Engineer: The target is a toxin from Bacillota.

Target sequence: MMAESVLIMNVITDKLRGKYLLRIKTLVSSDINGEHFTMVRTKKNIDFMYEYGLSIEDVKNIILNLSTEDCFSGPENDRDLSYEGWIFKFSPMFENVKLYIKIRVESSEKSVCLSVHEFGKYDEVK

Starting binder sequence: SKKKYLFRDSNGNDYYVDENGKLSVKKGGKESDLADFLEEFLKENPEISTERILSALDEVLEEIDREDLSIAQFYKRLIEKIFQ

Here is the predicted structure of the unmutated complex.
Amino acid sequence: MMAESVLIMNVITDKLRGKYLLRIKTLVSSDINGEHFTMVRTKKNIDFMYEYGLSIEDVKNIILNLSTEDCFSGPENDRDLSYEGWIFKFSPMFENVKLYIKIRVESSEKSVCLSVHEFGKYDEVK
Amino acid sequence: SKKKYLFRDSNGNDYYVDENGKLSVKKGGKESDLADFLEEFLKENPEISTERILSALDEVLEEIDREDLSIAQFYKRLIEKIFQ
């Protein structure tokens, strides 16, 4: 039996994550040439795209298919205190591979994919 | 684990969030999960319903659409609506 307070806190978390996922999807779908959405071109992100033959449009489509159930972390602030924004992490299934996706929502007008690659491939949880 | 300080309410309670988004509160030197704090609050205030709390949440979520709230500002507004 789960306490009512725990259920309430879970609903708060789920609704907040759902609100921000909706914002992420809106920014991704309305983006033209990086106006509302960018992906950081880290080696990890580029290697993922190269390994799977993916374009930036394919990465956008992966994000557009996220559900709140894929969200396992957030909201949280960036470790770099000079950045404002909300960070969320997702672990969706993509072509039978579990992914690690980390997105920073910087404002109502901009989101950034910080990470997109295979879950557990790197030491990112610590 | 590492926690980020959010704010202090008018009753002197301090609120924190960890790396995974889990909230905690420190009251009178005692730290507990916000869920546990809420449980005790609801016992002391049985007239306060889940529906009222979820309504407060919906109000603050709509404010997000109009403003670029920080994590601290969001939780401050939500906690004030719930506990006041």
């Amino acid at each position: 039996m789960m306490a009512e307070s725990v259920l309430i806190m879970n609903v708060i978390t789920d609704k907040l994550r759902g609100k921000y996922l909706l914002r992420i999807k809106t920014l991704v779908s309305s983006d033209i040439n990086g106006e509302h959405f960018t992906m950081v071109r880290t080696k990890k992100n580029i290697d993922f795209m190269y390994e799977y033959g993916l374009s930036i449009e394919d990465v956008k489509n992966i994000i557009l298919n996220l559900s709140t159930e894929d969200c396992f972390s957030g909201p949280e602030n960036d470790r770099d205190l000079s950045y404002e924004g909300w960070i969320f992490k997702f672990s969706p299934m993509f072509e039978n591979v579990k992914l690690y996706i980390k997105i920073r929502v910087e404002s109502s007008e901009k989101s950034v994919c910080l990470s997109v690659h295979e879950f557990g491939k790197y030491d990112e949880v610590k | 684990s590492k926690k980020k300080y959010l704010f202090r309410d008018s009753n002197g309670n301090d609120y924190y969030v960890d790396e995974n988004g889990k909230l905690s509160v420190k009251k009178g030197g005692k730290e507990s999960d916000l869920a546990d704090f809420l449980e005790e609050f609801l016992k002391e205030n049985p007239e306060i319903s889940t529906e009222r709390i979820l309504s407060a949440l919906d109000e603050v979520l709509e404010e997000i659409d109009r403003e670029d709230l920080s994590i601290a500002q969001f939780y401050k507004r939500l906690i004030e609506k719930i506990f006041q």

Analyst: All structures and outcomes here are computed, and none has been confirmed by experiment.

Engineer: What happens with p.Leu61Ile and p.Ile64Leu together, in the binder's second helix?

Analyst: Predicted affinity increases, and this variant becomes the baseline. Ile61 lies against the target's Lys15, Leu16 and Lys19, as leucine did. Leu64 keeps the contact with target Tyr20 and the backbone hydrogen bond to Arg23, and also reaches Trp86. The binder shifts, gaining a backbone hydrogen bond from its Gly21 to target Asn77 and losing one from its Ala35 to target Ser5. Leucine may fit the aromatic patch better, but neither mutation can be credited alone.

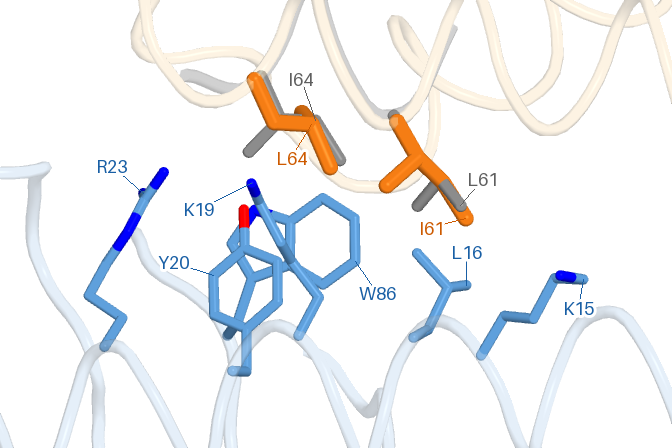
Binder mutations p.Leu61Ile and p.Ile64Leu, with old side chains gray, new ones orange, and target Lys15, Leu16, Lys19, Tyr20, Arg23 and Trp86 blue. Only one of the repeated predictions is pictured each time, with dashes for its possible hydrogen bonds; the description keeps to bonds found in a majority of the models.

Engineer: With both carried forward, what about p.Lys22Tyr in the third strand?

Analyst: The prediction is essentially unchanged, so the baseline stays. Lys22 has no consistent contact with the target, while tyrosine hydrogen bonds to the target's Arg79. A bond at this edge may be worth little because water competes for it.

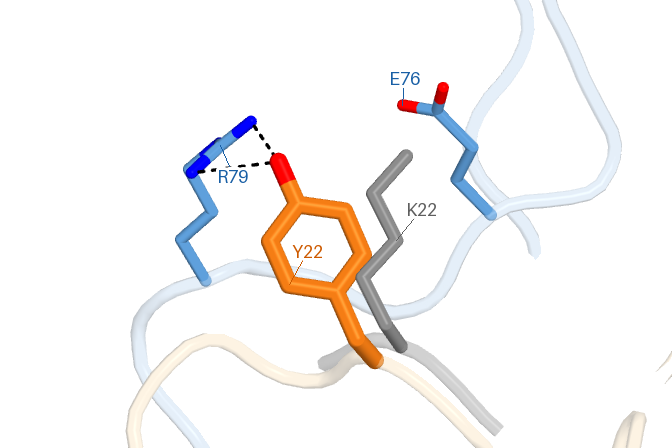
Mutation p.Lys22Tyr with target Glu76 and Arg79.

Engineer: And p.Ile71Phe, in the third helix?

Analyst: It comes out behind in the prediction. Both side chains touch the target's Pro75, Glu76, Asn77 and Trp86, but the backbone bond from binder Gly21 to Asn77 disappears and the first helix's contacts rearrange. The ring finds no new partners, and its bulk may nudge the binder out of place.

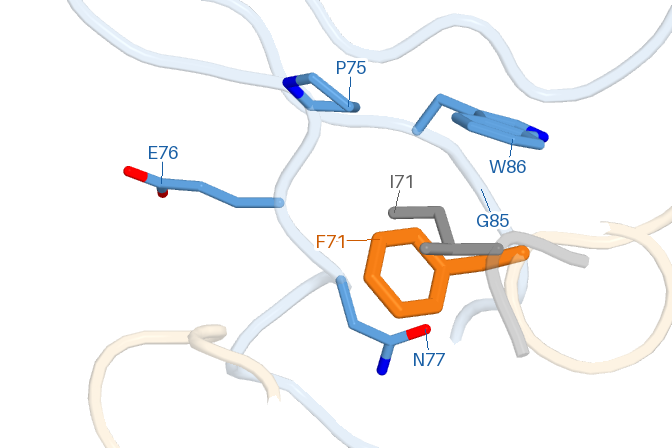
Mutation p.Ile71Phe with target Pro75, Glu76, Asn77 and Trp86.

Engineer: How does p.Leu42Tyr in the first helix do alongside p.Ile53Glu in the second?

Analyst: The modelled interface deteriorates sharply. Leu42 rests against the target's Ser5 and Ile8, whereas tyrosine leaves both for Met1. Glu53 still touches target Ile8, but brings a carboxylate to a hydrocarbon side chain. Either change could spoil the nonpolar cover over Ile8.

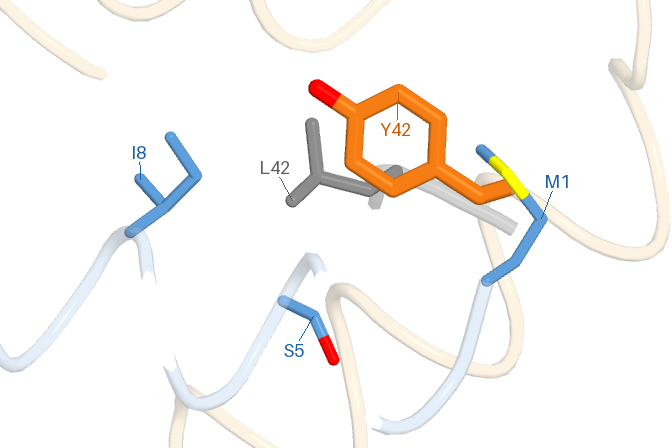
Mutation p.Leu42Tyr with target Met1, Ser5 and Ile8.

Engineer: What about p.Glu39Asp in the first helix with p.Leu78Tyr in the third?

Analyst: That is a poorer predicted binder. Glu39 only grazes the target's Ser5, and aspartate hydrogen bonds to it. Tyr78 makes fuller contact with target Ile12 than leucine does, and binder Ala35 regains its backbone bond to Ser5. These gains don't explain the decline, though aspartate's weaker helix preference or a crowded tyrosine might.

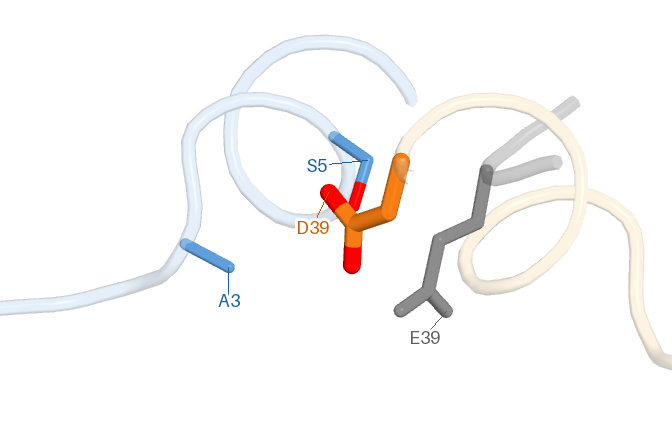
Mutation p.Glu39Asp with target Ala3 and Ser5.

Engineer: Suppose the variant combines p.Leu38Val, in the first helix, with p.Leu64Phe.

Analyst: Predicted affinity decreases steeply. Position 38 trades the target's Met9 for Ser5. Phe64 keeps target Tyr20 and picks up Leu16 and Lys19, but loses Trp86 and the backbone bond to Arg23. The whole binder moves, perhaps to accommodate the ring, although this pair can't separate that from the shorter valine's effect.

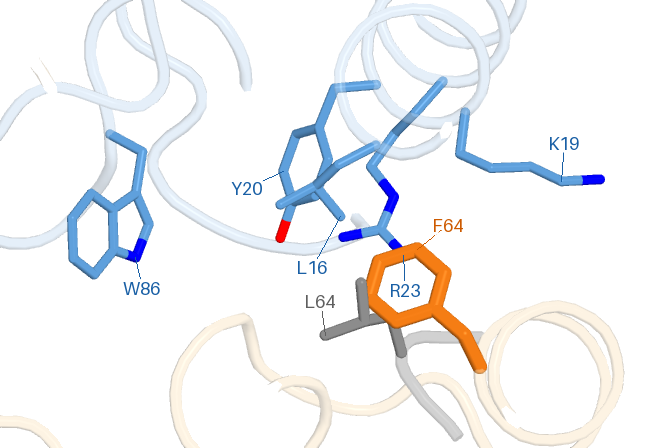
Mutation p.Leu64Phe with target Leu16, Lys19, Tyr20, Arg23 and Trp86.

Engineer: Next is p.Leu42Phe, with p.Asp65Glu in the second helix.

Analyst: The pair falls behind the baseline in the prediction. Phe42 touches the target's Ser5 and Ile8, as leucine does. Asp65 forms salt bridges with target Lys19 and Arg23, while the longer glutamate keeps only Lys19. The lost charge pair is a plausible cost, and so is the added bulk at 42.

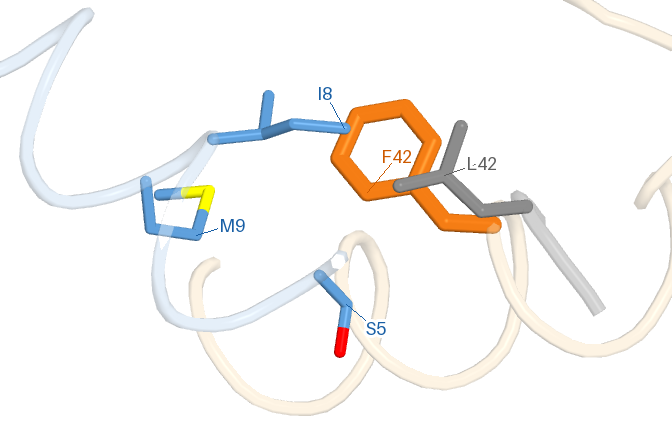
Mutation p.Leu42Phe with target Ser5, Ile8 and Met9.

Engineer: What does p.Thr50Ser do in the second helix?

Analyst: The modelled interface deteriorates. Serine preserves the hydrogen bond to the target's Glu4 and the contact with Ile8. Elsewhere, binder Leu38 loses target Met9, binder Leu42 loses Ser5, and the Gly21 backbone bond goes, though other contacts appear. Threonine's methyl group may help seat this end of the binder.

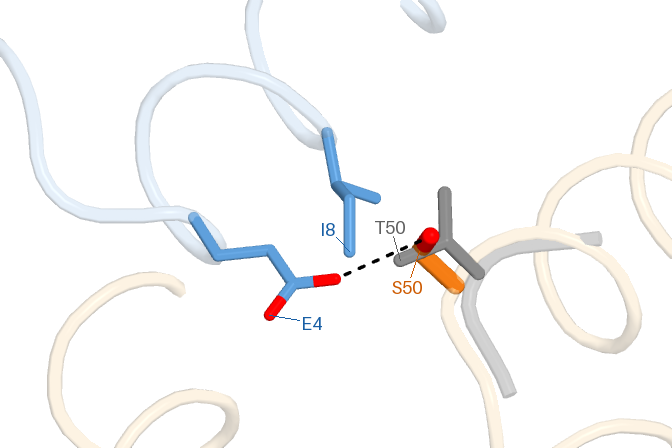
Mutation p.Thr50Ser with target Glu4 and Ile8.

Engineer: And p.Leu64Phe by itself?

Analyst: It is a much poorer predicted binder. The ring holds only the target's Tyr20, giving up Trp86 and the backbone bond to Arg23, and the binder shifts again. This mutation is enough to account for the earlier drop with p.Leu38Val, leaving valine's effect unknown. The site appears too tight for phenylalanine.

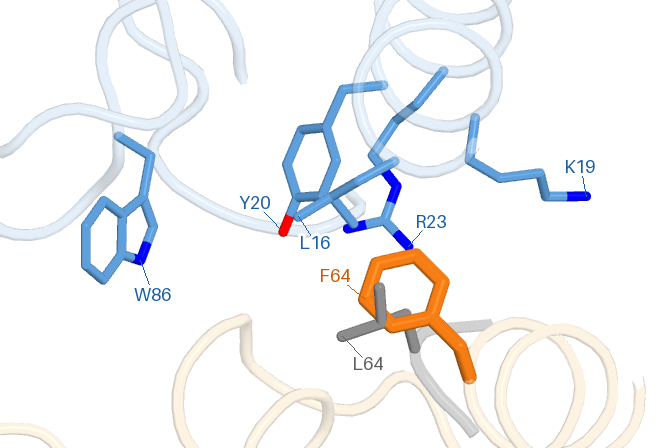
Mutation p.Leu64Phe with target Leu16, Lys19, Tyr20, Arg23 and Trp86.

Engineer: What about p.Leu57Phe, midway along the second helix?

Analyst: Predicted affinity goes down. Phenylalanine retains leucine's contacts with the target's Ile12 and Lys15 and adds Leu16. However, binder Asp58 loses its salt bridge to Lys15, and binder Ile61 loses touch with that lysine too. The ring seems to gain its contact at its neighbours' expense.

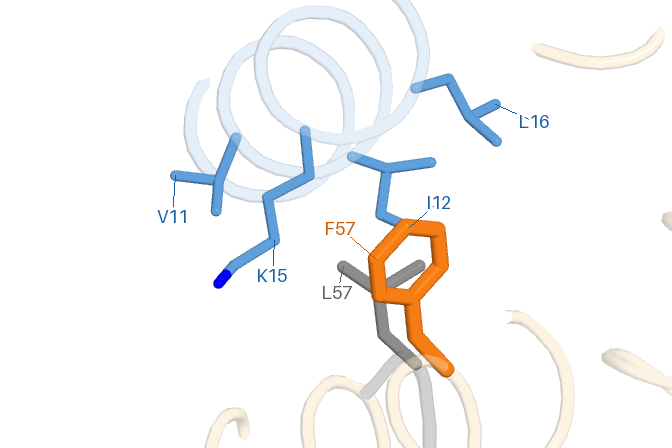
Mutation p.Leu57Phe with target Val11, Ile12, Lys15 and Leu16.

Engineer: How about p.Ala35Ser in the first helix, together with p.Ile71Thr?

Analyst: That variant comes out far behind in the prediction. Ala35 just brushes the target's Met9, while Ser35 touches Val6 and makes a backbone bond to Ser5. Thr71 hydrogen bonds to target Asn77 and Trp86 but lets go of Pro75 and Glu76, and the backbone bonds from binder Gly21 and Leu64 vanish. The new polar contacts may not repay the lost nonpolar coverage, though Ser35 could share the blame.

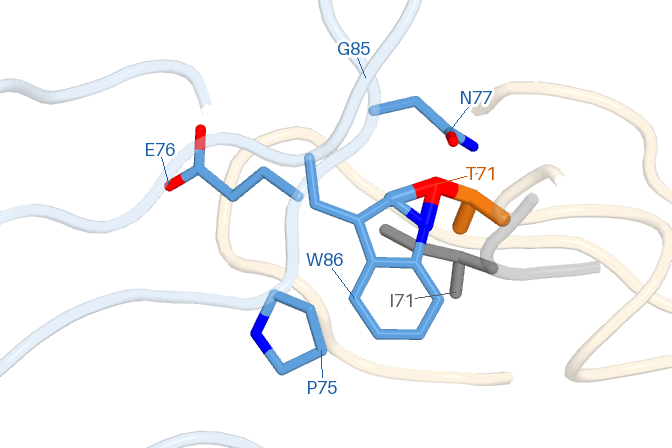
Mutation p.Ile71Thr with target Pro75, Glu76, Asn77 and Trp86.

Engineer: What does p.Leu42Ile give?

Analyst: The modelled interface improves, and Ile42 joins Ile61 and Leu64 in the baseline. Isoleucine meets the same target residues as leucine, Ser5 and Ile8. Binder Glu39 gains contact with target Met9, while binder Tyr75 loses Ile12. The contacts hardly explain the gain, but branching nearer the backbone may fit the target's helix more snugly.

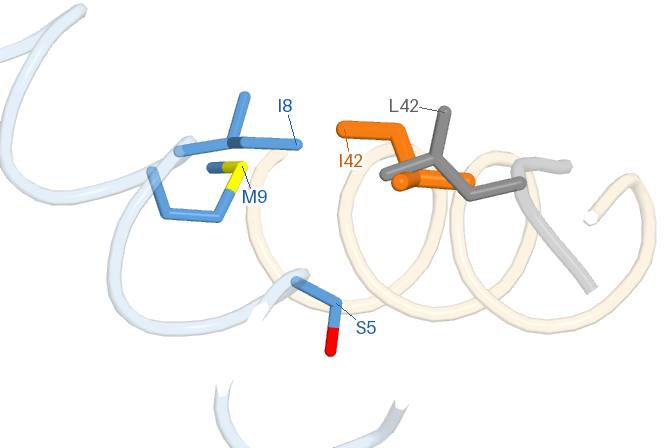
Mutation p.Leu42Ile with target Ser5, Ile8 and Met9.

Engineer: From that baseline, what about p.Glu19Gln, in a binder loop?

Analyst: Predicted affinity decreases. Glu19 only skims the target's Arg79 and Leu81, and glutamine skims Arg79 alone. Binder Ile61 also loses target Leu16. Removing the negative charge may weaken a longer-range attraction to the arginine, even without a salt bridge to break.

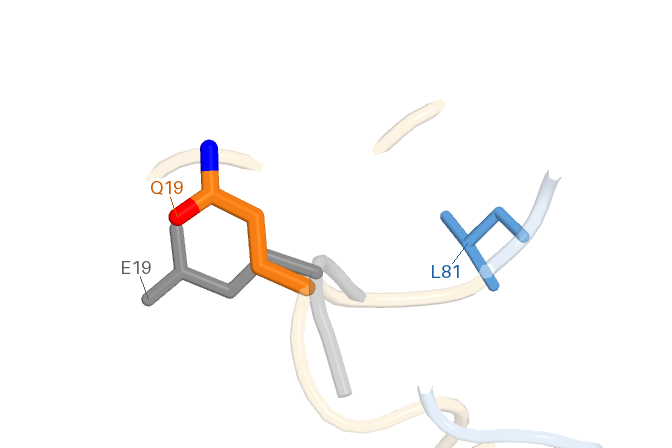
Mutation p.Glu19Gln with target Leu81.

Engineer: Now take p.Glu39Pro with p.Asp68Glu, the latter in the loop after the second helix.

Analyst: Together they make a far poorer predicted binder. Pro39 keeps the target's Ser5 but loses Met9, and binder Leu64 loses target Trp86. Glu68 retains aspartate's contact with target Ser107 and its hydrogen bond to the Ser108 backbone, and adds another to Ser108. Proline is the likelier culprit, since it lacks the amide hydrogen a helix needs, but the pair doesn't establish that.

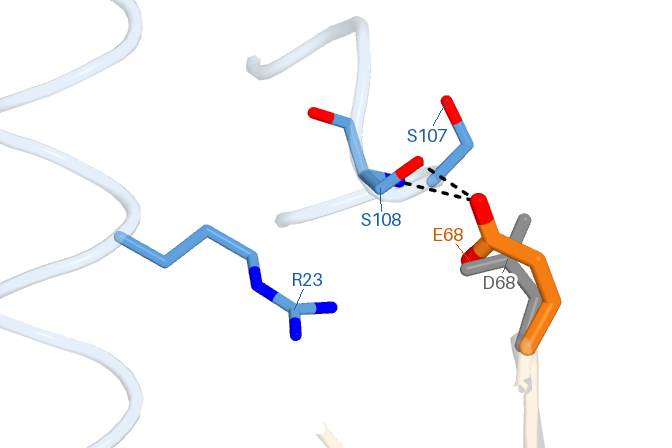
Mutation p.Asp68Glu with target Arg23, Ser107 and Ser108.

Engineer: And p.Glu39Pro with p.Ile79Val, in the third helix?

Analyst: Again the modelled interface deteriorates greatly. This time Pro39 keeps the target's Met9 and loses Ser5. Neither residue at binder position 79 makes lasting contact with the target, although valine could loosen the binder's own core. Proline is common to both drops, which suggests a disturbed first helix.

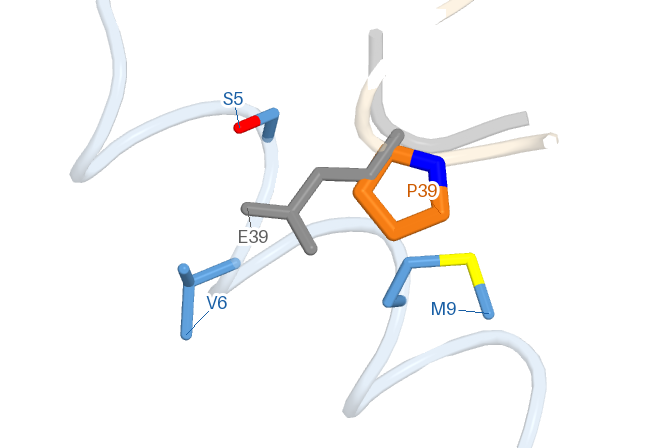
Mutation p.Glu39Pro with target Ser5, Val6 and Met9.

Engineer: What happens with p.Asn20Arg, in the loop before the third strand?

Analyst: It trails the baseline in the prediction. Asn20 hydrogen bonds to the target's Arg79, and the mutation replaces that bond with a positive charge close to another. Repulsion is the likely cost. This agrees with p.Glu19Gln, which also makes the loop less negative.

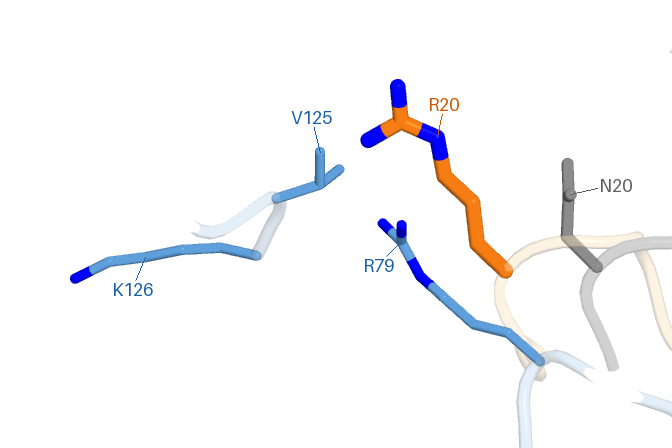
Mutation p.Asn20Arg with target Arg79, Val125 and Lys126.

Engineer: What about p.Ile61Arg?

Analyst: Predicted affinity falls drastically, and the binder has no reliable placement from which to read new contacts. Ile61 sits among the target's Lys15, Leu16 and Lys19. Arginine would presumably put a long, positive side chain between two lysines and remove a hydrophobic partner from Leu16.

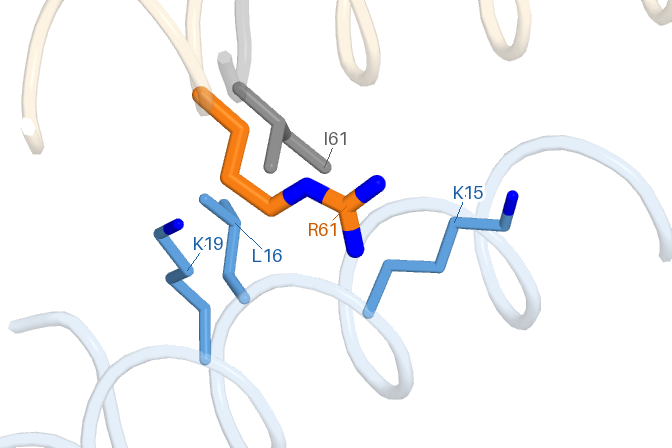
Mutation p.Ile61Arg laid onto the baseline's pose, with target Lys15, Leu16 and Lys19.

Engineer: And p.Asp68Glu alone?

Analyst: The prediction stays about level, and the baseline is kept. Glutamate preserves the contacts with the target's Ser107 and the Ser108 backbone, and its extra hydrogen bond to Ser108 brings no clear benefit. This tolerance points further to Pro39 as the problem when the two were combined.

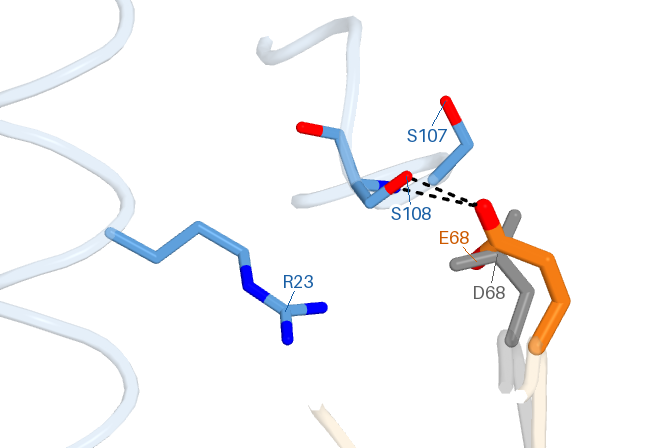
Mutation p.Asp68Glu with target Arg23, Ser107 and Ser108.

Engineer: Which design is best overall?

Analyst: The one carrying p.Leu42Ile, p.Leu61Ile and p.Ile64Leu. It is a far better predicted binder than the starting design, and its interface is modelled with confidence.

Final binder sequence: SKKKYLFRDSNGNDYYVDENGKLSVKKGGKESDLADFLEEFIKENPEISTERILSALDEVIEELDREDLSIAQFYKRLIEKIFQ

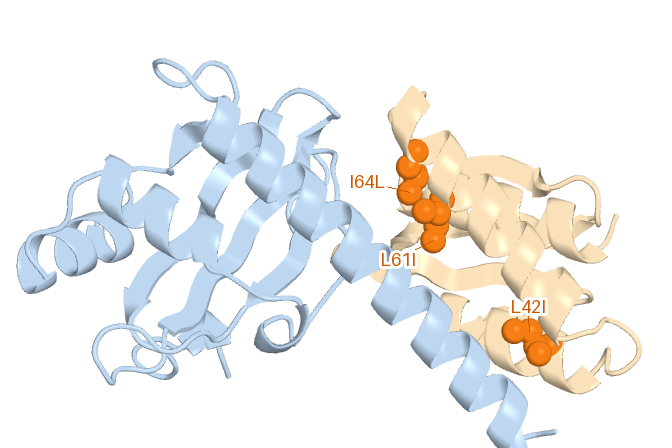
The final complex, with the target pale blue, the binder pale orange, and side chains that differ from the start as orange spheres.

Engineer: So what does this target want from a binder?

Analyst: The predictions favor aliphatic side chains along the target's helical stretch from Glu4 to Arg23. Binder Ile42 and Ile53 cover Ile8, Leu38 meets Met9, and Leu54, Leu57 and Ile61 follow the surface from Val11 to Lys19. Binder Leu64, Ile71 and Phe74 gather around target Trp86. Shape seems to matter more than added size, with isoleucine preferred to leucine at 42 and phenylalanine disfavored at 57, 64 and 71.

Around that core, they favor threonine at binder position 50 for target Glu4, and acidic residues at 58 and 65 for target Lys15 and Lys19. Near target Arg79, the binder's Glu19 and Asn20 are worth keeping, while position 68 accepts aspartate or glutamate beside target Ser108.

They argue against positive charge at binder positions 20 and 61 and, less directly, against proline at 39 and polar replacements at 53 and 71. An extra hydrogen bond at the rim, as from 22 or 68, is not enough by itself to raise predicted affinity.